A helical minibinder against Mucorales peroxisomal biogenesis factor 11

The starting design is a 65-residue minibinder that lays two helices against a mostly helical face of its target, peroxisomal biogenesis factor 11 from Mucorales.

Target sequence: MYISELEGRDKSIKIIQYSFKLLLHYRLVNAKRWSGMVSQFSQTRKILRVGHCLGTLRDMQTSHSLWEWLVLFNTLGNEIGDDIYCFYKMGVVPPRLGKKAELVSIYCWFVGIWIDLHQAVLALQKIKGNDPETNEKRIMAQVSCVKLMMDGIFCTCDILEPSNSAVVQAWSGFFSGCLSGYKLWHKVSKR

Starting design: GEIFRIILEFQRDVTEELDEFLEALREIIENGGSPDDMREAMERFGESIQNLYQKMQEEIRRARA

The predicted pose of the binder on its target:
Amino acid sequence: MYISELEGRDKSIKIIQYSFKLLLHYRLVNAKRWSGMVSQFSQTRKILRVGHCLGTLRDMQTSHSLWEWLVLFNTLGNEIGDDIYCFYKMGVVPPRLGKKAELVSIYCWFVGIWIDLHQAVLALQKIKGNDPETNEKRIMAQVSCVKLMMDGIFCTCDILEPSNSAVVQAWSGFFSGCLSGYKLWHKVSKR
Amino acid sequence: GEIFRIILEFQRDVTEELDEFLEALREIIENGGSPDDMREAMERFGESIQNLYQKMQEEIRRARA
């Protein structure tokens, strides 16, 4: 419950962040004032997620297969990398360590996205039927697939840094945030 | 200990600001507010987050001294 509330805050700020970035890209707002705010939201989101690796560590202790363990280890790399980078931006950690942690986090996230997307596609393909409950599950699975595709596009831009990465990441981040927020709202509403 | 407490306090303060912002947006939408009202609310929220972040960093700096 507390973790779900933190995730809701993160996803809300994500939507706001990339809305600002889109407005800034299309020059609808003052660039000097708003560029500082946009960069600040990314750091705020990372701070909101500090400590999630403890949950991942707990899950690794109860894992039942080598594959599950390796997936959780990759998730742990992403989460620890983000936390170390966050402390680097706070001035607690040396720059060399912080920059390496950022790279580790990005690549772990990339691997995790595609693992999760593969699993989401397989799950969607197994959903059969047309009753209202089954259709709801299908819609949620479709939302998950689209969200992961948006994250994949965003993460690819982080790695490859193409010339149009700013606008691509702004749109993919915006849609990923909206889809994640919808999923979280739906789960909270159903309990 | 002290740094962790500072981070938890920051998380709480950001939640309060976000709730206030979302309520302000709801009121603007329900009352037929202008795009300028929406932009001003977004700017206020962004500035509040910057202020909270600076407060947290200063508290961390003092805790490390």
């Amino acid at each position: 419950m507390y973790i779900s509330e933190l995730e809701g805050r993160d996803k809300s700020i994500k939507i706001i962040q990339y809305s600002f970035k889109l407005l800034l890209h299309y020059r609808l707002v003052n660039a000097k004032r708003w560029s500082g705010m946009v960069s600040q939201f990314s750091q705020t989101r990372k701070i909101l997620r500090v400590g999630h690796c403890l949950g991942t560590l707990r899950d690794m202790q109860t894992s039942h297969s080598l594959w599950e363990w390796l997936v959780l280890f990759n998730t742990l790399g992403n989460e620890i990398g983000d936390d170390i980078y966050c402390f680097y931006k706070m001035g607690v950690v040396p720059p060399r360590l912080g920059k390496k942690a950022e790279l580790v986090s990005i690549y772990c996230w990339f691997v995790g996205i595609w693992i999760d997307l593969h699993q989401a596609v397989l799950a969607l393909q197994k959903i059969k039927g047309n009753d209202p409950e089954t259709n709801e599950k299908r819609i949620m699975a479709q939302v998950s697939c689209v969200k992961l595709m948006m994250d994949g596009i965003f993460c690819t831009c982080d790695i490859l840094e193409p010339s149009n990465s700013a606008v691509v990441q702004a749109w993919s981040g915006f849609f990923s945030g909206c889809l994640s927020g919808y999923k979280l709202w739906h789960k909270v509403s159903k309990r | 200990g002290e740094i962790f407490r500072i981070i938890l306090e920051f998380q709480r303060d950001v939640t309060e600001e976000l709730d206030e912002f979302l309520e302000a947006l709801r009121e603007i939408i329900e009352n037929g507010g202008s795009p300028d009202d929406m932009r001003e609310a977004m700017e206020r929220f962004g500035e509040s987050i910057q202020n909270l972040y600076q407060k947290m960093q200063e508290e961390i700096r003092r805790a490390r001294a």

The binder's first helix runs past target Phe87, Ile47, Leu48, Arg9 and Ile16. Its second returns from target Arg33 and Trp34, across Phe41, to Met90 and the loop beyond. Every structure and outcome here is a computed prediction, with no laboratory measurement behind it. Each step mutates the best design so far, initially the starting design, and is judged against it.

1. Binder Gln11 hydrogen-bonds to the backbone of target Ile47 and touches target Leu48, while binder Met42 rests on target Phe20. Would Q11V/M42E bind more weakly or more strongly? Result: More weakly, the prediction says. No reliable pose emerges. Losing the hydrogen bond or putting a charge beside an aromatic ring could each be responsible.

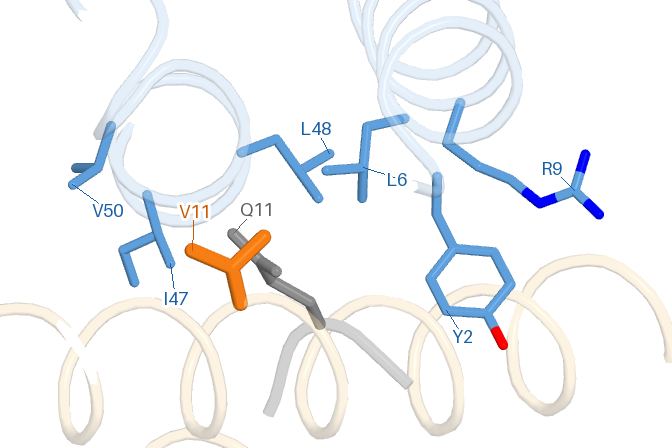
Q11V near target Ile47, Leu48 and Val50, with the old side chain gray, the new one orange and target residues blue. Each close-up shows one of several predicted models, with close polar atoms joined by dashes; only those that persist from model to model count as bonds in the text.

2. Binder Phe45 sits against target Ile16 and Phe41, and binder Gln57 hydrogen-bonds to the backbone of target Lys89. Does F45K/Q57G improve or worsen binding? Result: It worsens predicted binding. The binder's placement becomes uncertain. Lysine plausibly suits the oily patch poorly, but glycine also removes a bonding side chain and may loosen the helix.

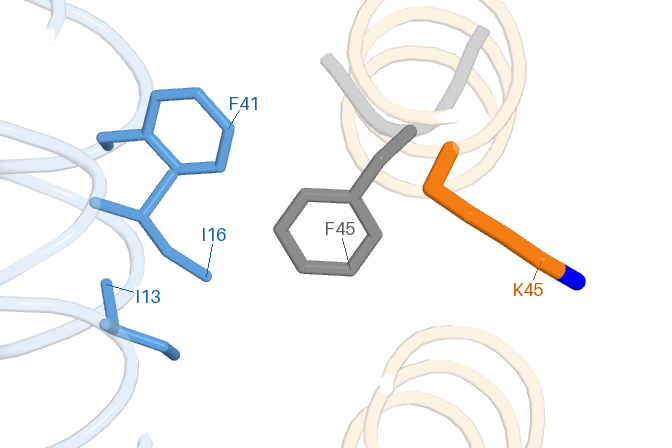
F45K beside target Ile13, Ile16 and Phe41.

3. Binder Phe10 touches target Thr44 and Ile47, and binder Met56 touches target Ile47 and Met90. Binder Gln11 and Thr15 hydrogen-bond to target Ile47 and Arg9, respectively. Would F10Y/Q11P/T15A/M56F lose grip on the target? Result: No, its modelled grip stays about the same, and it is not kept. The hydrogen bonds from positions 11 and 15 vanish, binder Tyr10 gains one to target Thr44, and binder Phe56 keeps methionine's partners. Gains and losses may cancel.

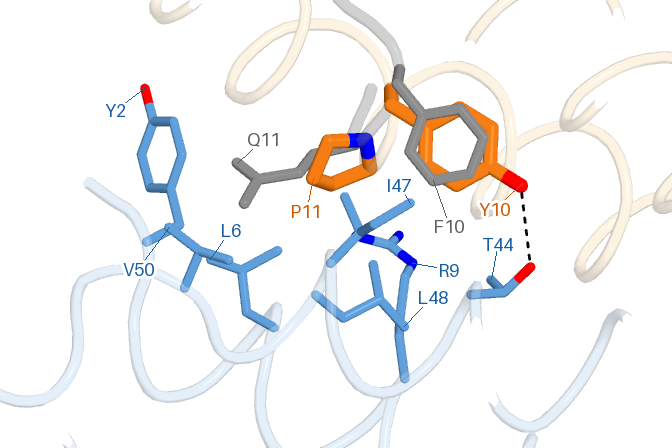
Q11P and F10Y with target Thr44, Ile47 and Leu48.

4. Q11M alone replaces the glutamine that bonds to the backbone of target Ile47 and leans on target Leu48. Is this variant worse at binding? Result: Yes, it is predicted to be worse. It has no dependable pose. Methionine's inability to make that bond may matter, although proline is tolerated here alongside the other mutations of step 3.

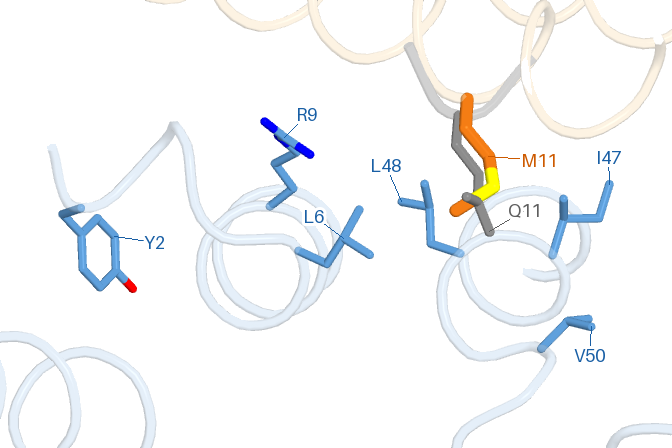
Q11M near target Ile47, Leu48 and Val50.

5. Binder Phe10 lies on target Thr44 and Ile47, and binder Phe45 on target Ile16 and Phe41. Does F10Y/F45Y strengthen binding? Result: No, predicted binding stays about the same, so the starting design remains. The pose shifts: binder Tyr45 keeps target Phe41 and hydrogen-bonds to target Thr44, while binder Tyr10 reaches target Met90. The first helix loses contact with target Leu48 and its bond to target Arg9, perhaps offsetting the gains.

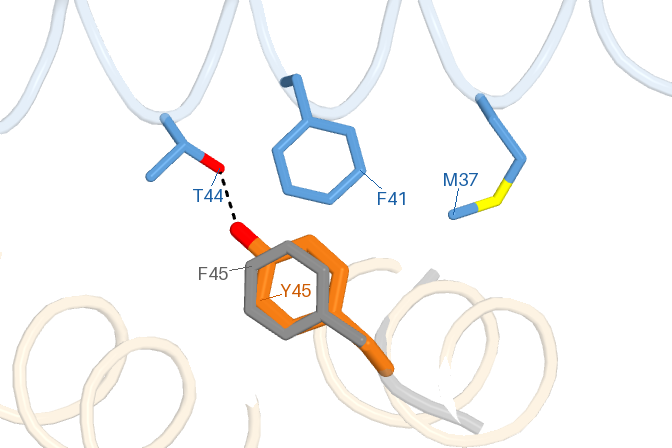
F45Y with target Met37, Phe41 and Thr44, the old binder laid onto the new pose.

6. Binder Gln57 hydrogen-bonds to the backbone of target Lys89. Would Q57M bind more weakly or more strongly? Result: More strongly, by prediction, and it becomes the best design so far. Binder Met57 settles against target Met90, and binder Gln50 gains a hydrogen bond to the backbone of target Gly36. Nonpolar contact here seems worth more than a bond for which water can compete.

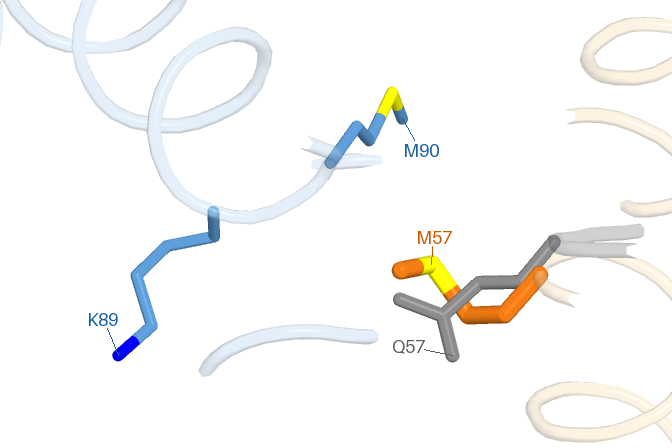
Q57M beside target Lys89 and Met90.

7. Binder Gln11 now bonds to the backbones of target Ile47 and Leu48. Binder Leu22 touches target Ile3, binder Arg39 lies on target Trp34, and binder Glu47 forms a salt bridge with target Arg33. Does Q11R/L22F/R39L/E47L improve or worsen binding? Result: It improves predicted binding, and all four mutations carry forward. Binder Arg11 lies along target Ile47 and Leu48 and bonds to the backbone of target Val50. Binder Phe22, Leu39 and Leu47 meet target Ser12, Leu23 and Met37, respectively. Arginine's reach and the added nonpolar contact may both help, but their shares cannot be separated.

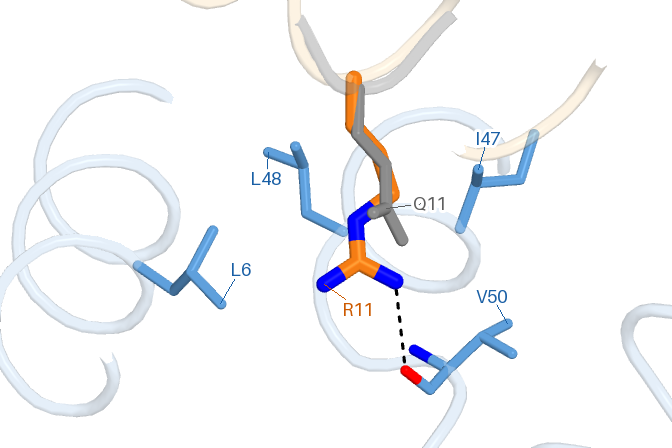
Q11R among target Leu6, Ile47, Leu48 and Val50.

8. Binder Arg64 bonds to the backbone of target Gly91 and touches target Val92. If R64K were made, would it lose grip? Result: No, its expected grip is about the same, and arginine stays. Lysine keeps the bond but loses the valine contact, which suggests that contact contributes little.

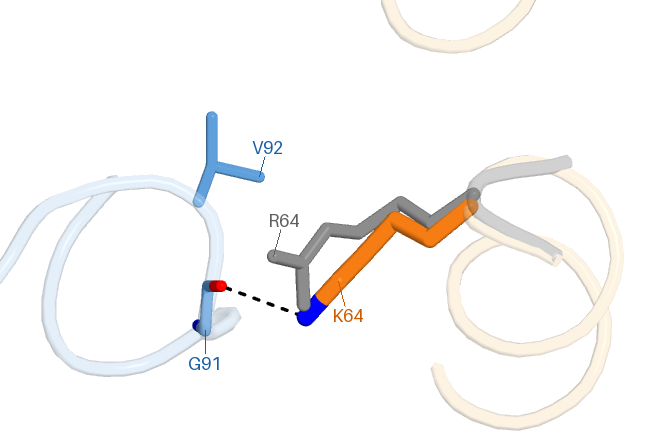
R64K beside target Gly91 and Val92.

9. Binder Arg11 engages target Ile47, Leu48 and Val50, while binder Gly46 only grazes target Phe20, Met37 and Phe41. Is R11M/G46L worse at binding than the best design so far? Result: Yes, it is predicted to be far worse. No trustworthy pose is found. Methionine gives up arginine's hydrogen bonding, and leucine may not fit where glycine lies close to the target.

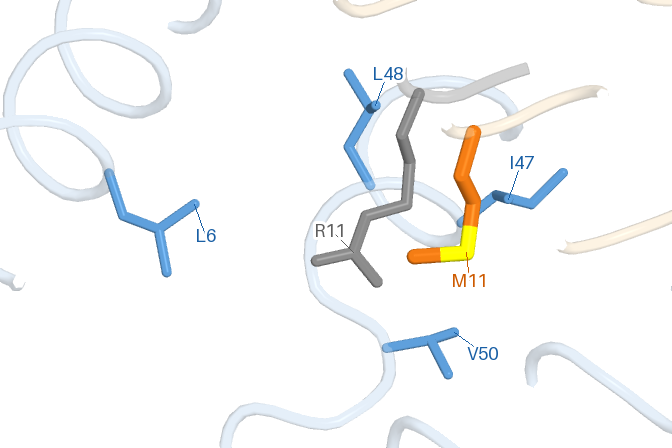
R11M among target Leu6, Ile47, Leu48 and Val50.

10. Binder Phe10 and Val14 together cover target Thr44, Ile47 and Leu48, while binder Leu18 and Phe22 cover target Arg9, Ser12 and Ile13. Does F10Q/V14I/L18P/F22L strengthen binding? Result: No, predicted binding gets much weaker. The pose is too uncertain to show new contacts. Proline may disrupt the first helix, and glutamine removes a ring from a largely nonpolar patch.

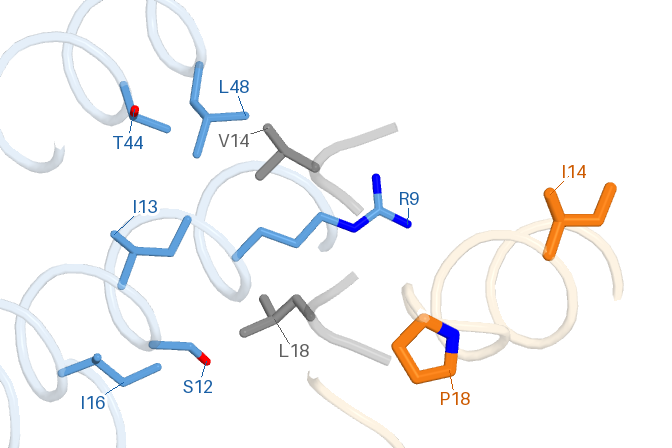
L18P and V14I laid onto the earlier design's pose, near target Arg9, Ser12, Ile13, Thr44 and Leu48.

11. Binder Phe22 touches target Ser12, and binder Met57 and Ile60 touch target Met90. Binder Glu43 pairs with target Arg33 and lies against target Trp34 and Met37. Would F22Y/E43D/M57F/I60E bind more weakly or more strongly? Result: Far more weakly, as modelled. Binder Tyr22 adds a bond to target Ser12, but the shorter Asp43 retains only its salt bridge. Binder Phe57 and Glu60 still meet target Met90. Lost packing at position 43 and a charge beside that methionine are plausible costs.

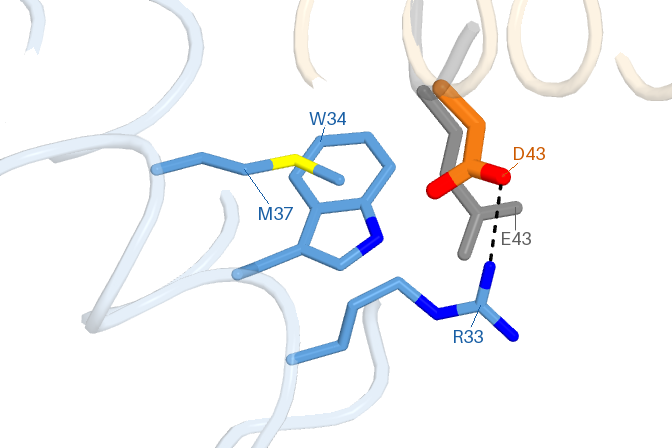
E43D with target Arg33, Trp34 and Met37.

12. Binder Phe22, Met42 and Leu47 touch target Ser12, Phe20 and Met37, respectively, and binder Arg64 bonds to target Gly91. Does F22Y/M42F/L47I/R64M improve or worsen binding? Result: It worsens computed binding. Binder Tyr22 bonds to the serine, Ile47 keeps the methionine, and Phe42 spans target Ile16, Phe20 and Trp34. However, binder Met64 touches only target Val92, and binder Phe45 loses target Ile16. The new ring may crowd its neighbour, or the missing loop bond may matter.

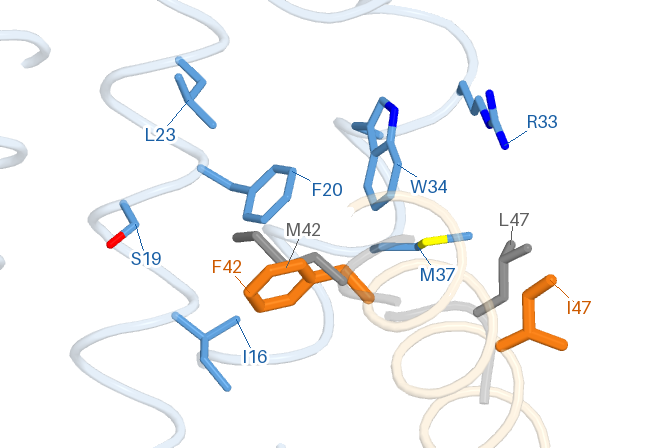
M42F and L47I with target Ile16, Phe20, Trp34 and Met37.

13. Binder Arg12 has no lasting target contact, while binder Thr15 touches and hydrogen-bonds to target Arg9. Would R12E/T15G lose grip? Result: No, its predicted grip tightens, and both mutations are kept. Binder Glu12 forms a salt bridge with target Arg9, which binder Gly15 only brushes. The backbone of binder Arg11 also bonds to that arginine. The charge reversal probably helps, and glycine may make room, but neither is tested alone.

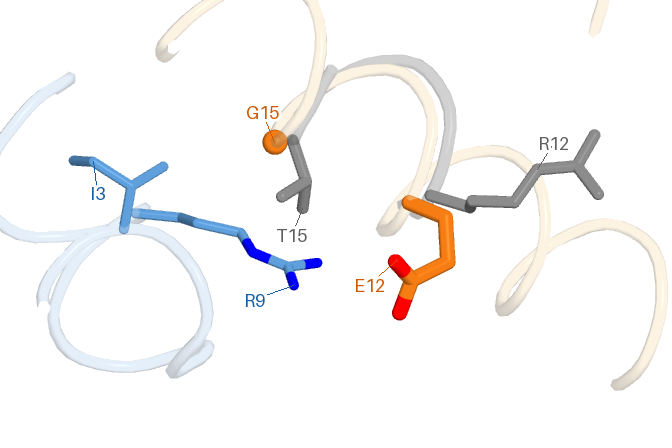
T15G and R12E near target Ile3 and Arg9.

14. Binder Phe45 spans target Ile16 and Phe41. Is F45L worse at binding than the best design so far? Result: Yes, it is expected to be worse. Leucine keeps target Ile16 but loses target Phe41. Being nonpolar is apparently not enough, and the ring's reach or aromatic contact seems to matter.

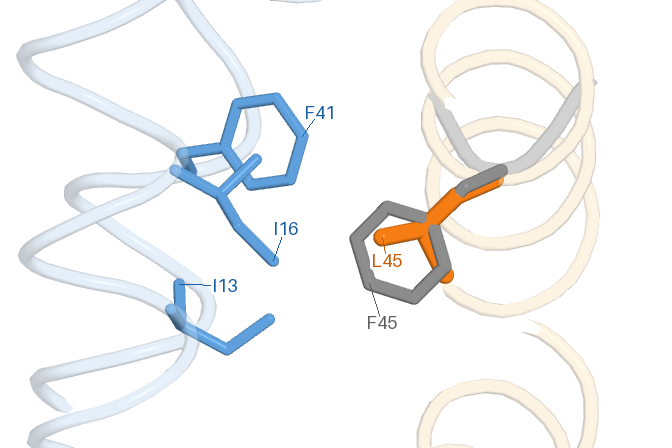
F45L beside target Ile13, Ile16 and Phe41.

15. Binder Phe45 still touches target Ile16 and Phe41, and binder Tyr53 lies across target Gln40, Gln43 and Ile47. Does F45W/Y53T strengthen binding? Result: No, modelled binding gets much weaker. Binder Trp45 adds target Ile13, while binder Thr53 trades tyrosine's packing for a bond to target Thr44. Binder Leu18, Leu39 and Met42 all lose some contact. Threonine may leave a gap, and the bulky tryptophan may push its neighbours off the target.

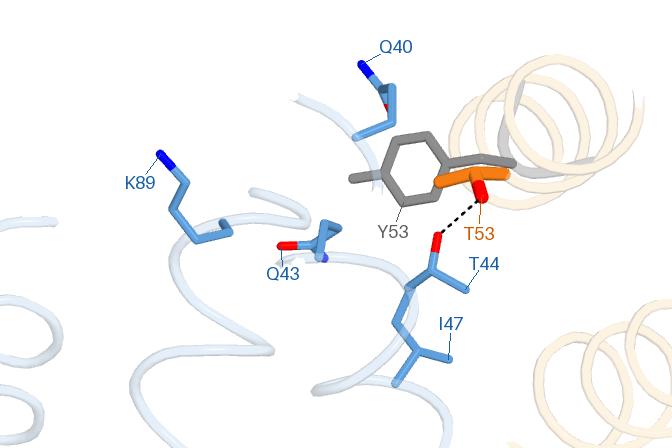
Y53T with target Gln40, Gln43, Thr44 and Ile47.

16. Binder Leu8 makes no consistent target contact, while binder Gln50 bonds to the backbone of target Gly36 and touches target Met37 and Gln40. Would L8H/Q50L bind more weakly or more strongly? Result: More strongly, the prediction says, and both mutations carry forward. Binder His8 also lacks a steady partner, and Leu50 only skims glutamine's old ones. Elsewhere, binder Phe4 gains target Phe87 and binder Ile49 loses target Thr44. These contacts do not clearly explain the gain.

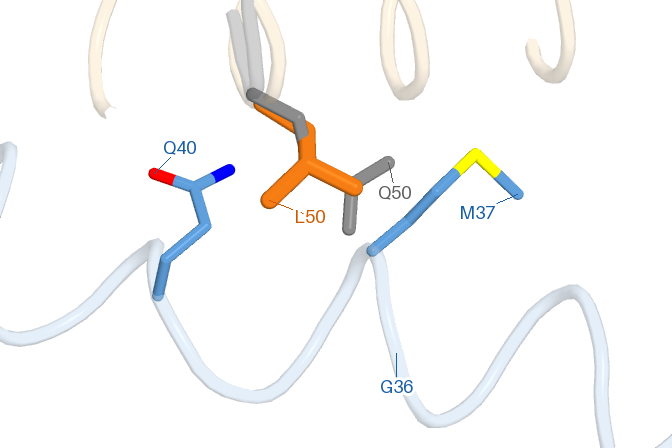
Q50L near target Gly36, Met37 and Gln40.

17. Binder Gly46 lightly brushes target Phe20, Met37, Gln40 and Phe41. Does G46A improve or worsen binding? Result: It worsens predicted binding, so glycine stays. Alanine presses on target Phe20, Met37 and Phe41, but binder Leu18 and Asp19 lose target Ile3, and binder Leu39 loses target Leu23. Even a methyl group may wedge the surfaces apart, which is consistent with the leucine variant in step 9.

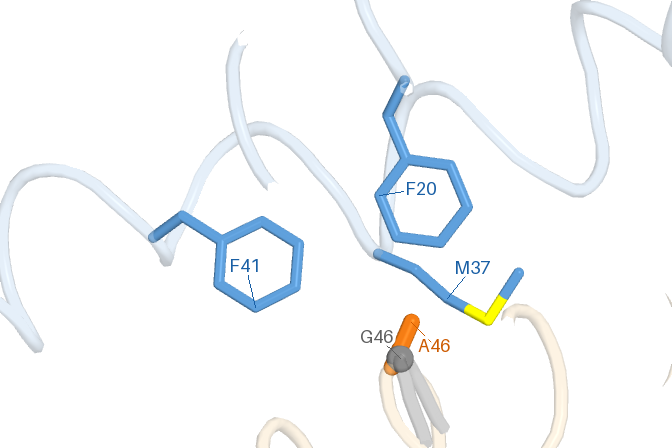
G46A among target Phe20, Met37 and Phe41.

The best design overall comes from step 16 and carries L8H/Q11R/R12E/T15G/L22F/R39L/E47L/Q50L/Q57M. It is predicted to bind far better than the starting design, with a confidently modelled interface.

Final design: GEIFRIIHEFREDVGEELDEFFEALREIIENGGSPDDMLEAMERFGLSILNLYQKMMEEIRRARA

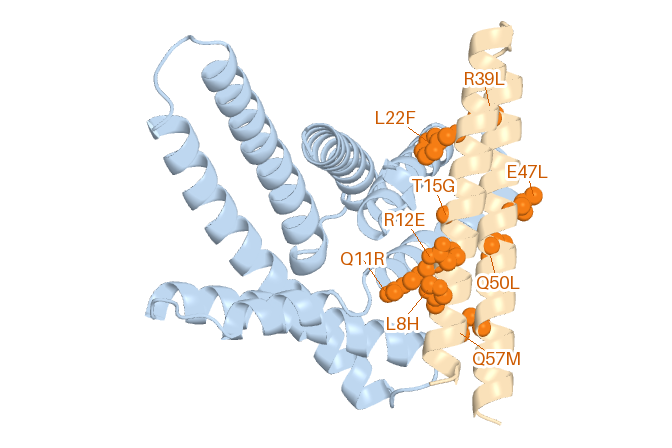
The final complex, with the target pale blue, the binder pale orange and side chains that differ from the start as orange spheres.

The predictions favor a binder with a closely fitted nonpolar core. Binder position 45 wants a phenylalanine-sized ring against target Ile16 and Phe41, with glycine beside it at 46, and position 57 gains from methionine against target Met90. Binder Phe10 and Tyr53 cover target Ile47, while binder Leu18, Leu39, Met42, Leu47 and Ile60 extend the packing, although the evidence for these comes only from combined mutations.

Around that core, the favored designs place binder Glu12 and Glu43 opposite target Arg9 and Arg33. They also reach the target's backbone with long hydrogen-bond donors: arginine at binder position 11, and arginine or lysine at 64. The clearest things to avoid in the binder are methionine at 11, leucine at 45 and added bulk at 46. Charges at 42, 45 or 60, proline at 18 and shorter side chains at 43 or 53 are also suspect, since each appears in a combination predicted to bind more weakly.